The target is the bacillithiol system redox-active protein YtxJ from a Saprospirales bacterium: MNRDHLPANWIKIVNESDLEDAIRISQDQPVFIFKHSTRCGISAHALYELEKWNEEYSEKVRVFFLDLLSYRPISNSIASNFKVPHQSPQLIGLMNGEAVHSISHSSINHADLNVFYRKMLPLTESH

The starting binder is a nanobody (VHH), numbered sequentially rather than by an antibody scheme: DVQLQASGGGSVQAGGSLRLSCVASQNISSFMYIGWYRQVPGSQRERVALIFGESPSYAGSVEGRFTISRDNAKNSIYLQMNNLKPEDSAVYYCRAYSGRSYWGQGTQVTVSS

Here is the predicted structure of the unmutated complex.
């Protein structure tokens, strides 16, 4: 598979408007922001794990992808505005316009992604 | 500590207009976004309109009828609500976000047919 082609349901963040869209969409459904480094093997593995996990959860989560080396000002904006210290790679969970959880590095794997997603859901989450 | 004061609610007939104001105790440009939510009793608060810097965003149900604006000098945002419908009746809350949410106390809007 060509690693330059993201899953069809993922949205690239290439400007501040895309970040605003992620926040807006998070009012209605869970959103992940994935910060990826194209020069990092840990990040390449995290990308593979998230793609594989997302095949199972594509209808339940909207994924926004950030190439953090190409878009450092946006990466800095995410860290400062959500007050989530930058890590590479990093997955940030958004709910209701807020960053509610984050995981990074080798914690981005299938088992920990299941836990991460479930922690984002309130106990009274709808059917 | 950030304080938000919402005002301008009231009762109007369908088709009428109202203008809401929200005054912040600090510079509103320091927030990632600021705007309006509304809540009908028994329901979740729902997004109405937000401003990300200079960029407004609206819920589909109000687009074309409501306009959000900001006045940085007065640390205020406004919601001009035109062509009001009974389904717009709710308590309207302003919200500011920067790492955490700050909420105003709300202002009641009631639209009668």
């Amino acid at each position: 598979m060509n690693r330059d082609h993201l899953p069809a349901n993922w949205i690239k963040i290439v400007n501040e408007s895309d970040l605003e869209d992620a926040i807006r969409i998070s009012q209605d459904q869970p959103v992940f922001i994935f910060k990826h480094s194209t020069r990092c093997g840990i990040s390449a593995h995290a990308l593979y794990e998230l793609e594989k996990w997302n095949e199972e959860y594509s209808e339940k989560v909207r994924v926004f992808f950030l190439d953090l080396l190409s878009y450092r000002p946006i990466s800095n904006s995410i860290a400062s505005n959500f007050k989530v210290p930058h890590q590479s790679p990093q997955l940030i969970g958004l709910m209701n316009g807020e960053a509610v959880h984050s995981i990074s590095h080798s914690s981005i794997n299938h088992a920990d992604l299941n836990v991460f997603y479930r922690k984002m859901l309130p106990l009274t989450e709808s059917h | 500590d950030v304080q938000l004061q919402a005002s301008g609610g009231g009762s109007v007939q369908a088709g009428g207009s109202l203008r809401l104001s929200c005054v912040a105790s600090q510079n509103i440009s320091s927030f990632m976004y600021i705007g309006w939510y509304r809540q009908v009793p028994g329901s979740q608060r729902e997004r109405v309109a937000l401003i990300f810097g200079e960029s407004p965003s609206y819920a589909g149900s109000v687009e074309g009828r409501f306009t959000i604006s900001r006045d940085n000098a007065k640390n205020s945002i406004y919601l001009q609500m035109n062509n009001l419908k009974p389904e717009d009746s709710a308590v309207y809350y302003c919200r500011a976000y920067s790492g955490r949410s700050y909420w105003g106390q709300g202002t009641q809007v009631t639209v009668s047919s």

The site on the target includes a helical stretch, where hydrophobic I23 lies among E20, R24, Q27 and D28. It also takes in helical S80, N81 and F82 with the adjoining loop residue K83, and a loop running into a strand from N96 to A99. The binder's CDR2 faces the first stretch, CDR3 reaches the other two, and CDR1 lies between them.

Each round makes substitutions in the best design so far, called the reference. All structures and effects on binding are computed, and none has been tested by experiment.

## Round 1: Y33P/S98Q

In CDR1, Y33 rests against target I23 and G97 and hydrogen-bonds to the G97 backbone. S98, in CDR3, only grazes target N81 and K83. Y33P/S98Q scores above the starting design and becomes the reference.

P33 keeps the I23 contact without the hydrogen bond, while the longer Q98 lies against N81 and K83. Binder M32 trades target L19 and F82 for E20 and a backbone hydrogen bond to N81. Proline may stiffen CDR1 and glutamine may add useful reach, but their contributions cannot be separated.

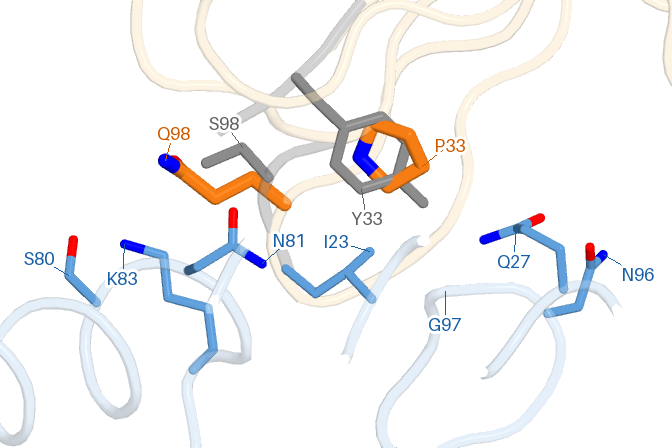
Y33P/S98Q near target I23, N81, K83 and G97, with old side chains in gray, new ones in orange and target residues in blue. Only one of the repeated predictions is pictured each time, with dashes for its possible hydrogen bonds; the discussion ignores those that don't recur across predictions.

## Round 2: L50A/F52W

Both positions are in CDR2, where L50 touches target Q27 and F52 covers I23, R24 and Q27. L50A/F52W scores far below the reference.

The model cannot place this variant reliably. Alanine may remove support at Q27, or tryptophan may be too bulky to sit against the helix.

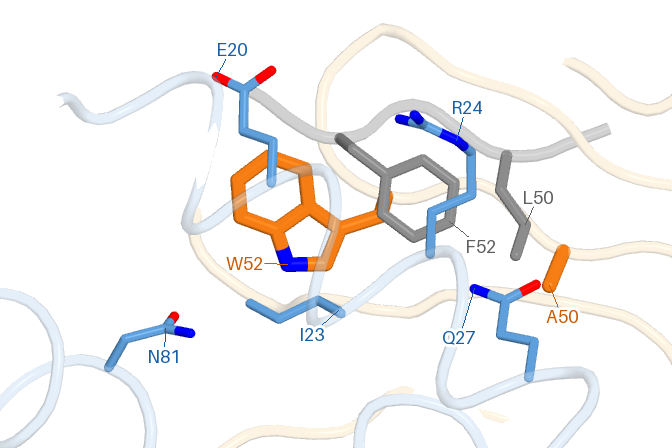
L50A/F52W with target E20, I23, R24 and Q27.

## Round 3: S55K

S55 in CDR2 makes only slight contact with target E20 and R24. With S55K, the binder is predicted to bind more tightly, and the substitution is carried forward.

K55 forms salt bridges with target E20 and D21 and a hydrogen bond to S17, although binder M32 loses its packing against N81. The long, positively charged side chain probably helps by reaching an acidic patch that serine scarcely engages.

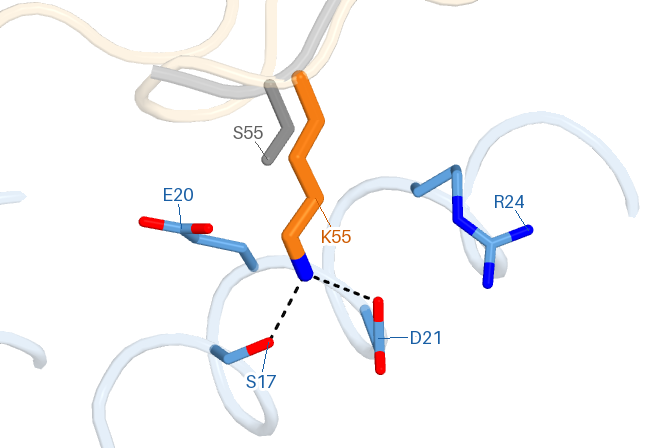
S55K beside target S17, E20, D21 and R24.

## Round 4: M32L

M32 in CDR1 lies against target E20 and I23, with a backbone hydrogen bond to N81. M32L is a poorer predicted binder than the reference.

L32 retains all these contacts, and the only loss is between neighboring P33 and target G97. The contacts explain little here, though branched leucine may fit less comfortably than flexible methionine.

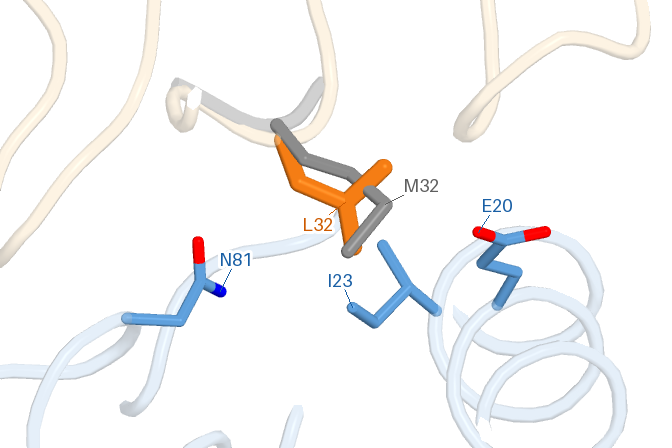
M32L among target E20, I23 and N81.

## Round 5: M32L/S57Y

The same change to M32, beside target E20, I23 and N81, is paired with one at CDR2 residue S57, which has no consistent target contact. M32L/S57Y is predicted to bind much more weakly.

L32 still meets E20 and I23 but loses the hydrogen bond to N81, while Y57 just brushes target D28. The drop exceeds that for M32L alone, suggesting that tyrosine adds a cost in this setting.

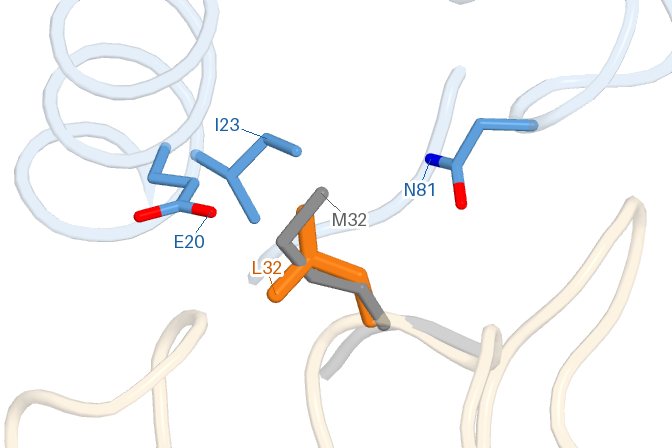
The M32L substitution of this pair, with target E20, I23 and N81.

## Round 6: K55D/G99Y

Binder K55 engages target S17, E20 and D21, and G99 in CDR3 shares a backbone-to-backbone hydrogen bond with target N81. By the model, K55D/G99Y is far less likely to bind.

No dependable binding arrangement emerges. Aspartate could be repelled by the acidic patch, and tyrosine could disrupt a close backbone approach that glycine permits. Either might account for the result.

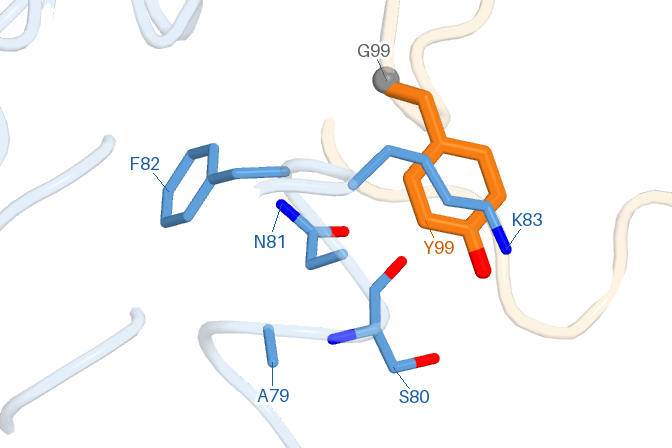
G99Y overlaid on the reference pose, near target S80, N81, F82 and K83.

## Round 7: F31R/S101G

F31 in CDR1 lightly touches target N81, while S101 in CDR3 hydrogen-bonds to target E98. F31R/S101G is predicted to be strongly deleterious.

The modeled complex is too uncertain to assign contacts. Glycine lacks the hydroxyl that can bond to E98, and losing the aromatic ring at 31 may disturb the shape of CDR1.

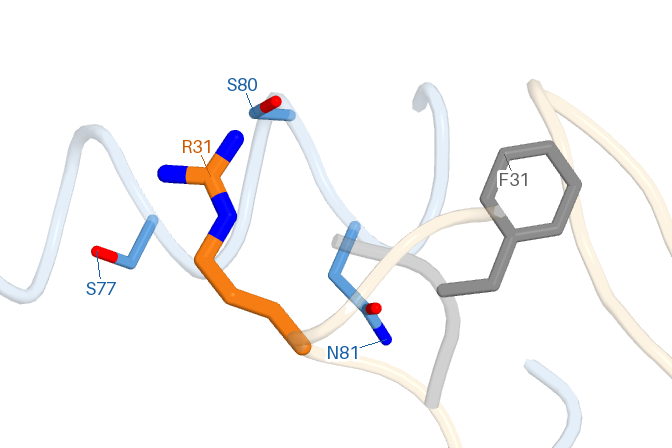
F31R overlaid on the reference pose, beside target S77, S80 and N81.

## Round 8: F52V/K55S

In CDR2, F52 sits against target I23, R24 and Q27, and K55 bonds to S17, E20 and D21. F52V/K55S is a better predicted binder and becomes the new reference.

V52 contacts target E20, I23 and R24 and gains a backbone hydrogen bond to R24, while binder M32 regains its packing against N81. The restored S55 only skims R24. Since lysine outscored serine earlier, valine is the likelier source of the gain, perhaps because its smaller size lets the backbone approach the helix. It is not tested alone, however.

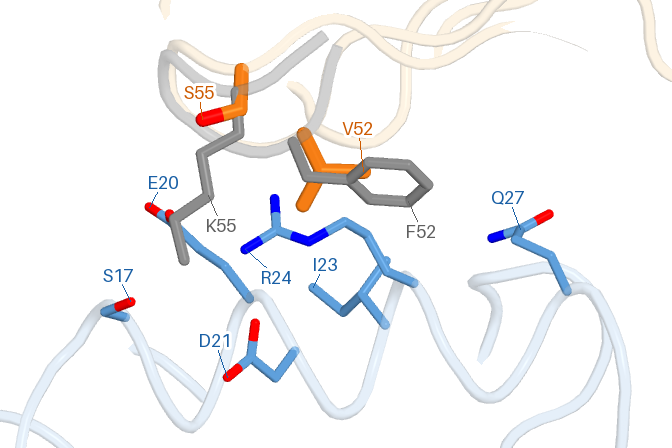
F52V/K55S with target S17, E20, D21, I23, R24 and Q27.

## Round 9: M32L/S57Y

In this reference, M32 contacts target E20, I23 and N81, and S57 still has no regular partner. M32L/S57Y scores below the reference.

Y57 now leans on target R24, but binder V52 loses both its packing and its hydrogen bond there, and L32 keeps only I23. Tyrosine may be competing with V52 for the same arginine, so an added contact need not be a net gain.

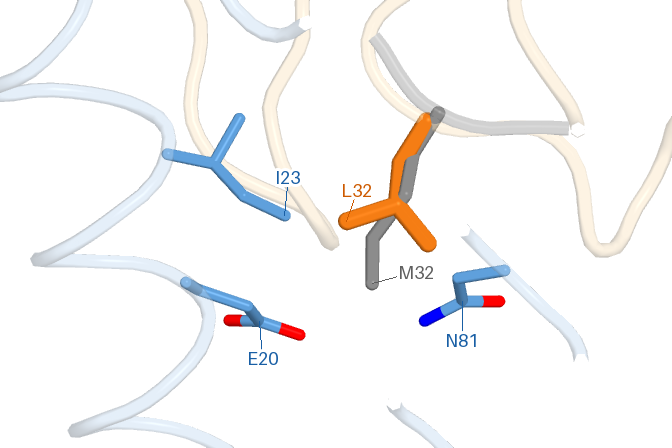
M32L in the V52 background, with target E20, I23 and N81.

## Round 10: M32L/V52F

Binder M32 and V52 both touch target E20 and I23, and make backbone hydrogen bonds to N81 and R24, respectively. M32L/V52F is a much poorer predicted binder.

The model settles on no clear placement. The result is consistent with earlier rounds, which suggest that this part of the site prefers methionine at 32 and a compact residue at 52.

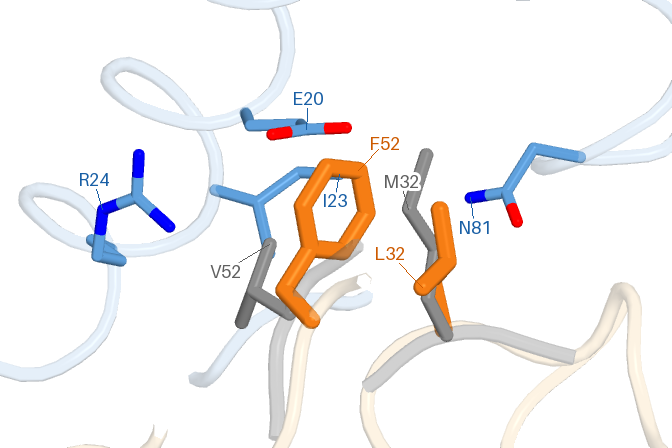
M32L/V52F overlaid on the reference pose, with target E20, I23, R24 and N81.

## Round 11: V52S/Q98Y

V52 rests on target E20, I23 and R24, and binder Q98 lies along N81 and K83. The V52S/Q98Y variant scores far below the reference.

Its position on the target is uncertain. Serine is small but lacks valine's hydrophobic surface for I23, while a rigid tyrosine ring may not fit where glutamine does.

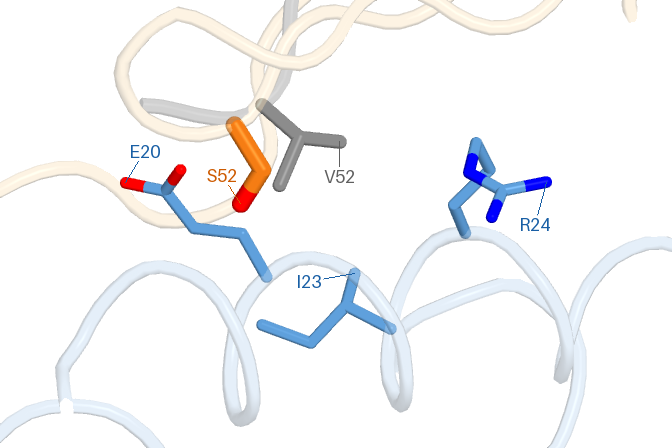
V52S facing target E20, I23 and R24.

## Round 12: R95I/S101G

In CDR3, R95 forms a salt bridge with target E98 and a hydrogen bond to the N96 backbone. Binder S101 also bonds to E98. R95I/S101G is predicted to bind far more weakly.

There is no reliable complex to inspect, but neither new side chain can donate a hydrogen bond. The likely cost is leaving the E98 carboxylate without its polar partners.

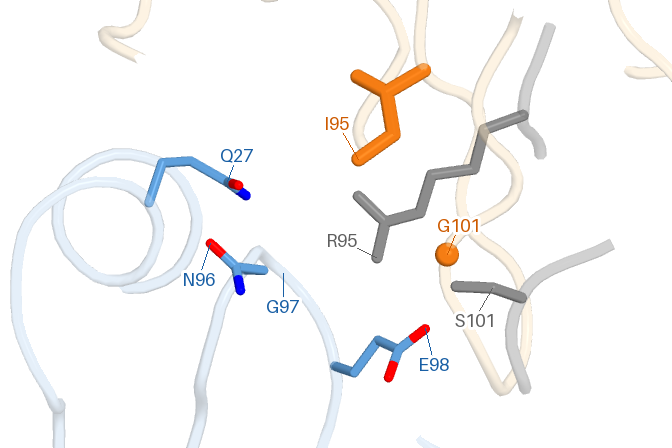
R95I/S101G near target N96, G97 and E98.

## Round 13: L50I/G53L

Within CDR2, L50 contacts target Q27 and G53 just reaches E20. L50I/G53L is predicted to be highly deleterious.

I50 keeps the Q27 contact, L53 grazes target E16, and binder S55 gains a hydrogen bond to E20. However, binder M32 loses E20, V52 loses its bond to R24, and framework R47 loses its bond to the Q27 backbone. Added bulk at 53 or altered branching at 50 may shift the loop against the helix.

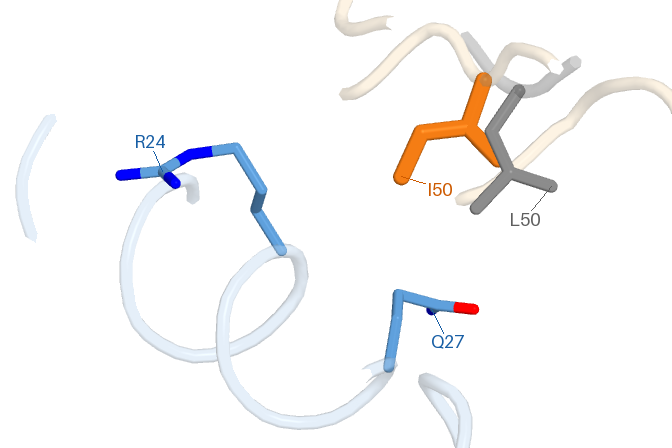
L50I beside target R24 and Q27.

## Round 14: S55D/R95K

S55 has a glancing contact with target R24, while R95 bonds to target E98 and the N96 backbone. S55D/R95K is predicted to be roughly neutral, so the reference stays.

D55 lies against R24 and forms a salt bridge with it. K95 preserves the salt bridge to E98 but loses the bond to N96. A gain may offset a loss, or both changes may matter little. An acidic residue at 55 is evidently tolerable in this modeled setting.

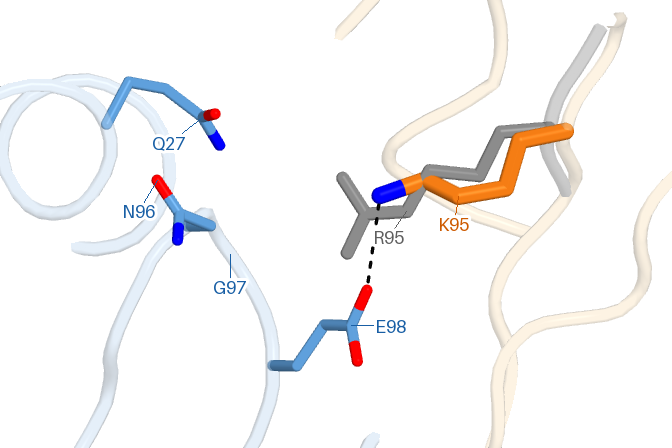
R95K with target N96, G97 and E98.

## Round 15: R95K/S101E

Binder R95 and S101 converge on target E98, with R95 also reaching N96. R95K/S101E is much less likely to bind, according to the model.

No well-defined complex results. Because K95 was tolerated alongside D55, suspicion falls on E101, which would put a negative charge next to E98. A cost from lysine remains possible too.

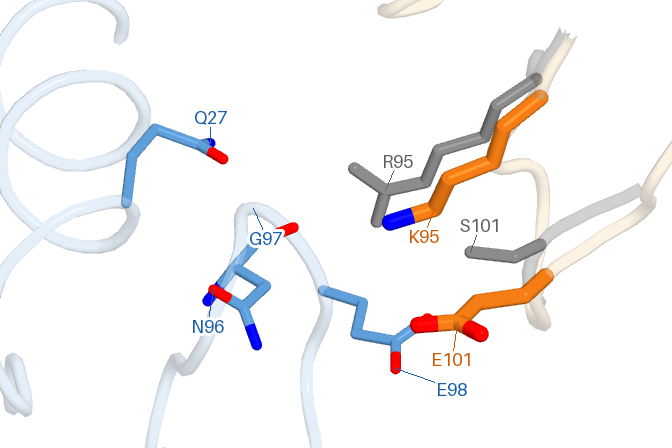
R95K/S101E overlaid on the reference pose, near target N96, G97 and E98.

## Round 16: L50G/Y97I

L50 touches target Q27. In CDR3, Y97 lies against target F82 and E98 and hydrogen-bonds to the A99 backbone. L50G/Y97I scores far below the reference.

The model cannot locate the binder with confidence. Glycine removes the side chain facing Q27, and isoleucine has neither tyrosine's ring nor its hydroxyl, so both parts of the interface may suffer.

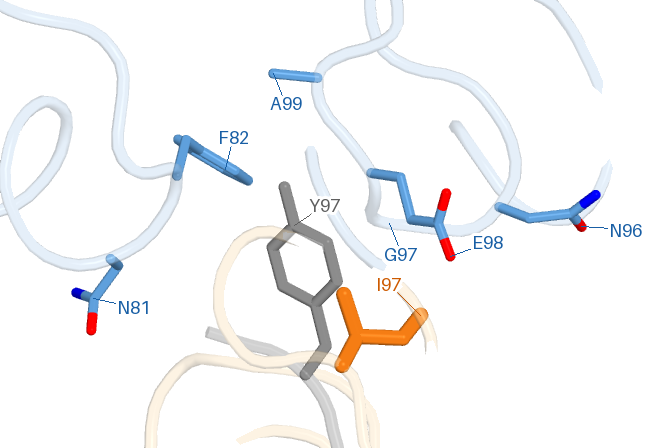
Y97I among target F82, E98 and A99.

## Round 17: G53R/Y97R

G53 makes marginal contact with target E20, whereas Y97 engages target F82, E98 and A99. Predicted binding is far weaker for G53R/Y97R.

The new contacts cannot be assigned reliably. Although both positions lie near target glutamates, opposite charge does not appear to be enough. Position 53 may lack room, and arginine may be a poor replacement for an aromatic ring against F82.

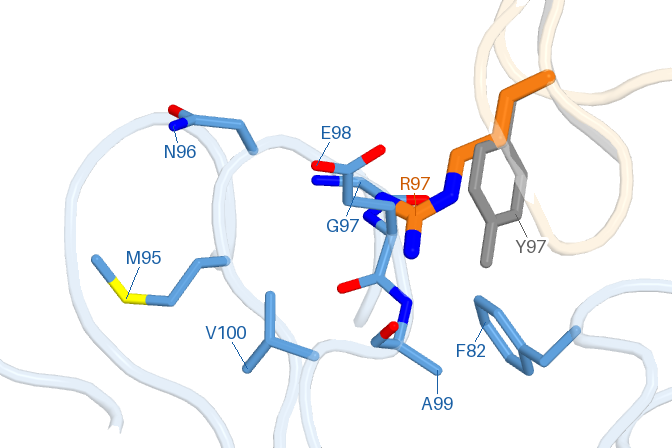
Y97R overlaid on the reference pose, with target F82, E98 and A99.

## Round 18: S30L/P33G

In CDR1, S30 brushes target N81, and P33 sits against target I23 and G97. S30L/P33G makes a far poorer predicted binder.

Neither new residue stays in contact with the target. Binder M32 loses E20 and its hydrogen bond to N81, while Y97 leaves target F82 for I23 and G97. Replacing rigid proline with glycine may loosen the loop and open a space into which Y97 moves, though L30 could also contribute.

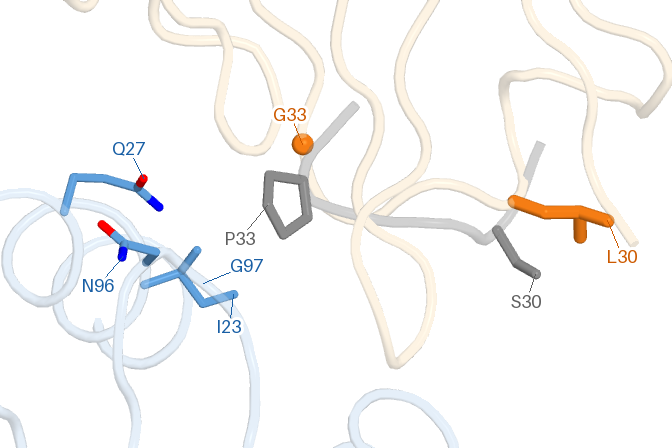
S30L/P33G with target I23, Q27, N96 and G97.

## Round 19: R95Q/S101T

R95 supplies a salt bridge to target E98 and a bond to N96, and S101 hydrogen-bonds to E98. R95Q/S101T is predicted to be severely deleterious, and the reference is retained.

The binding arrangement is unresolved. Both replacements are polar, but glutamine lacks the positive charge and threonine adds a methyl group that may crowd the site. Polarity alone seems insufficient around E98.

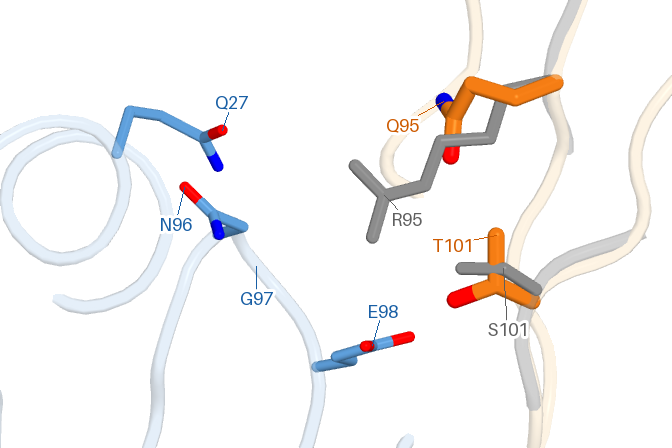
R95Q/S101T overlaid on the reference pose, beside target N96, G97 and E98.

## The resulting design

The best design overall comes from round 8 and carries Y33P/F52V/S98Q relative to the start: DVQLQASGGGSVQAGGSLRLSCVASQNISSFMPIGWYRQVPGSQRERVALIVGESPSYAGSVEGRFTISRDNAKNSIYLQMNNLKPEDSAVYYCRAYQGRSYWGQGTQVTVSS

It scores far above the starting nanobody, and its interface is modeled with confidence.

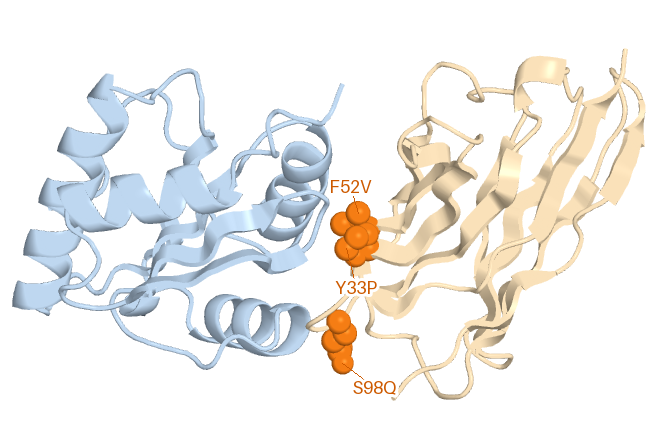
The whole final complex, with the target in pale blue, the binder in pale orange and side chains that differ from the start as orange spheres.

## What this target wants

Around target I23, the predictions favor modestly sized nonpolar side chains: flexible methionine at binder position 32, proline at 33 and compact valine at 52. This combination accommodates backbone hydrogen bonds to target N81 and R24. Further along the helix, binder L50 and R47 meet Q27, and R47 forms a salt bridge with D28. Position 55 is more permissive, since lysine can reach target E20 and D21, aspartate can reach R24, and the best design has serine.

In CDR3, the predictions favor a positive charge at 95 and a small hydroxyl side chain at 101, both directed at target E98. They also favor tyrosine at 97 against target F82, glutamine at 98 along N81 and K83, and glycine at 99 where the backbones meet.

The clearest substitution to avoid is M32L, which lowers predicted binding on its own. The other warnings come from paired substitutions and are less certain individually: large aromatics at 52, 57 or 99, bulky residues at 53, truncation of L50 or P33, replacement of Y97, and changes that deprive target E98 of its partners or place another negative charge beside it.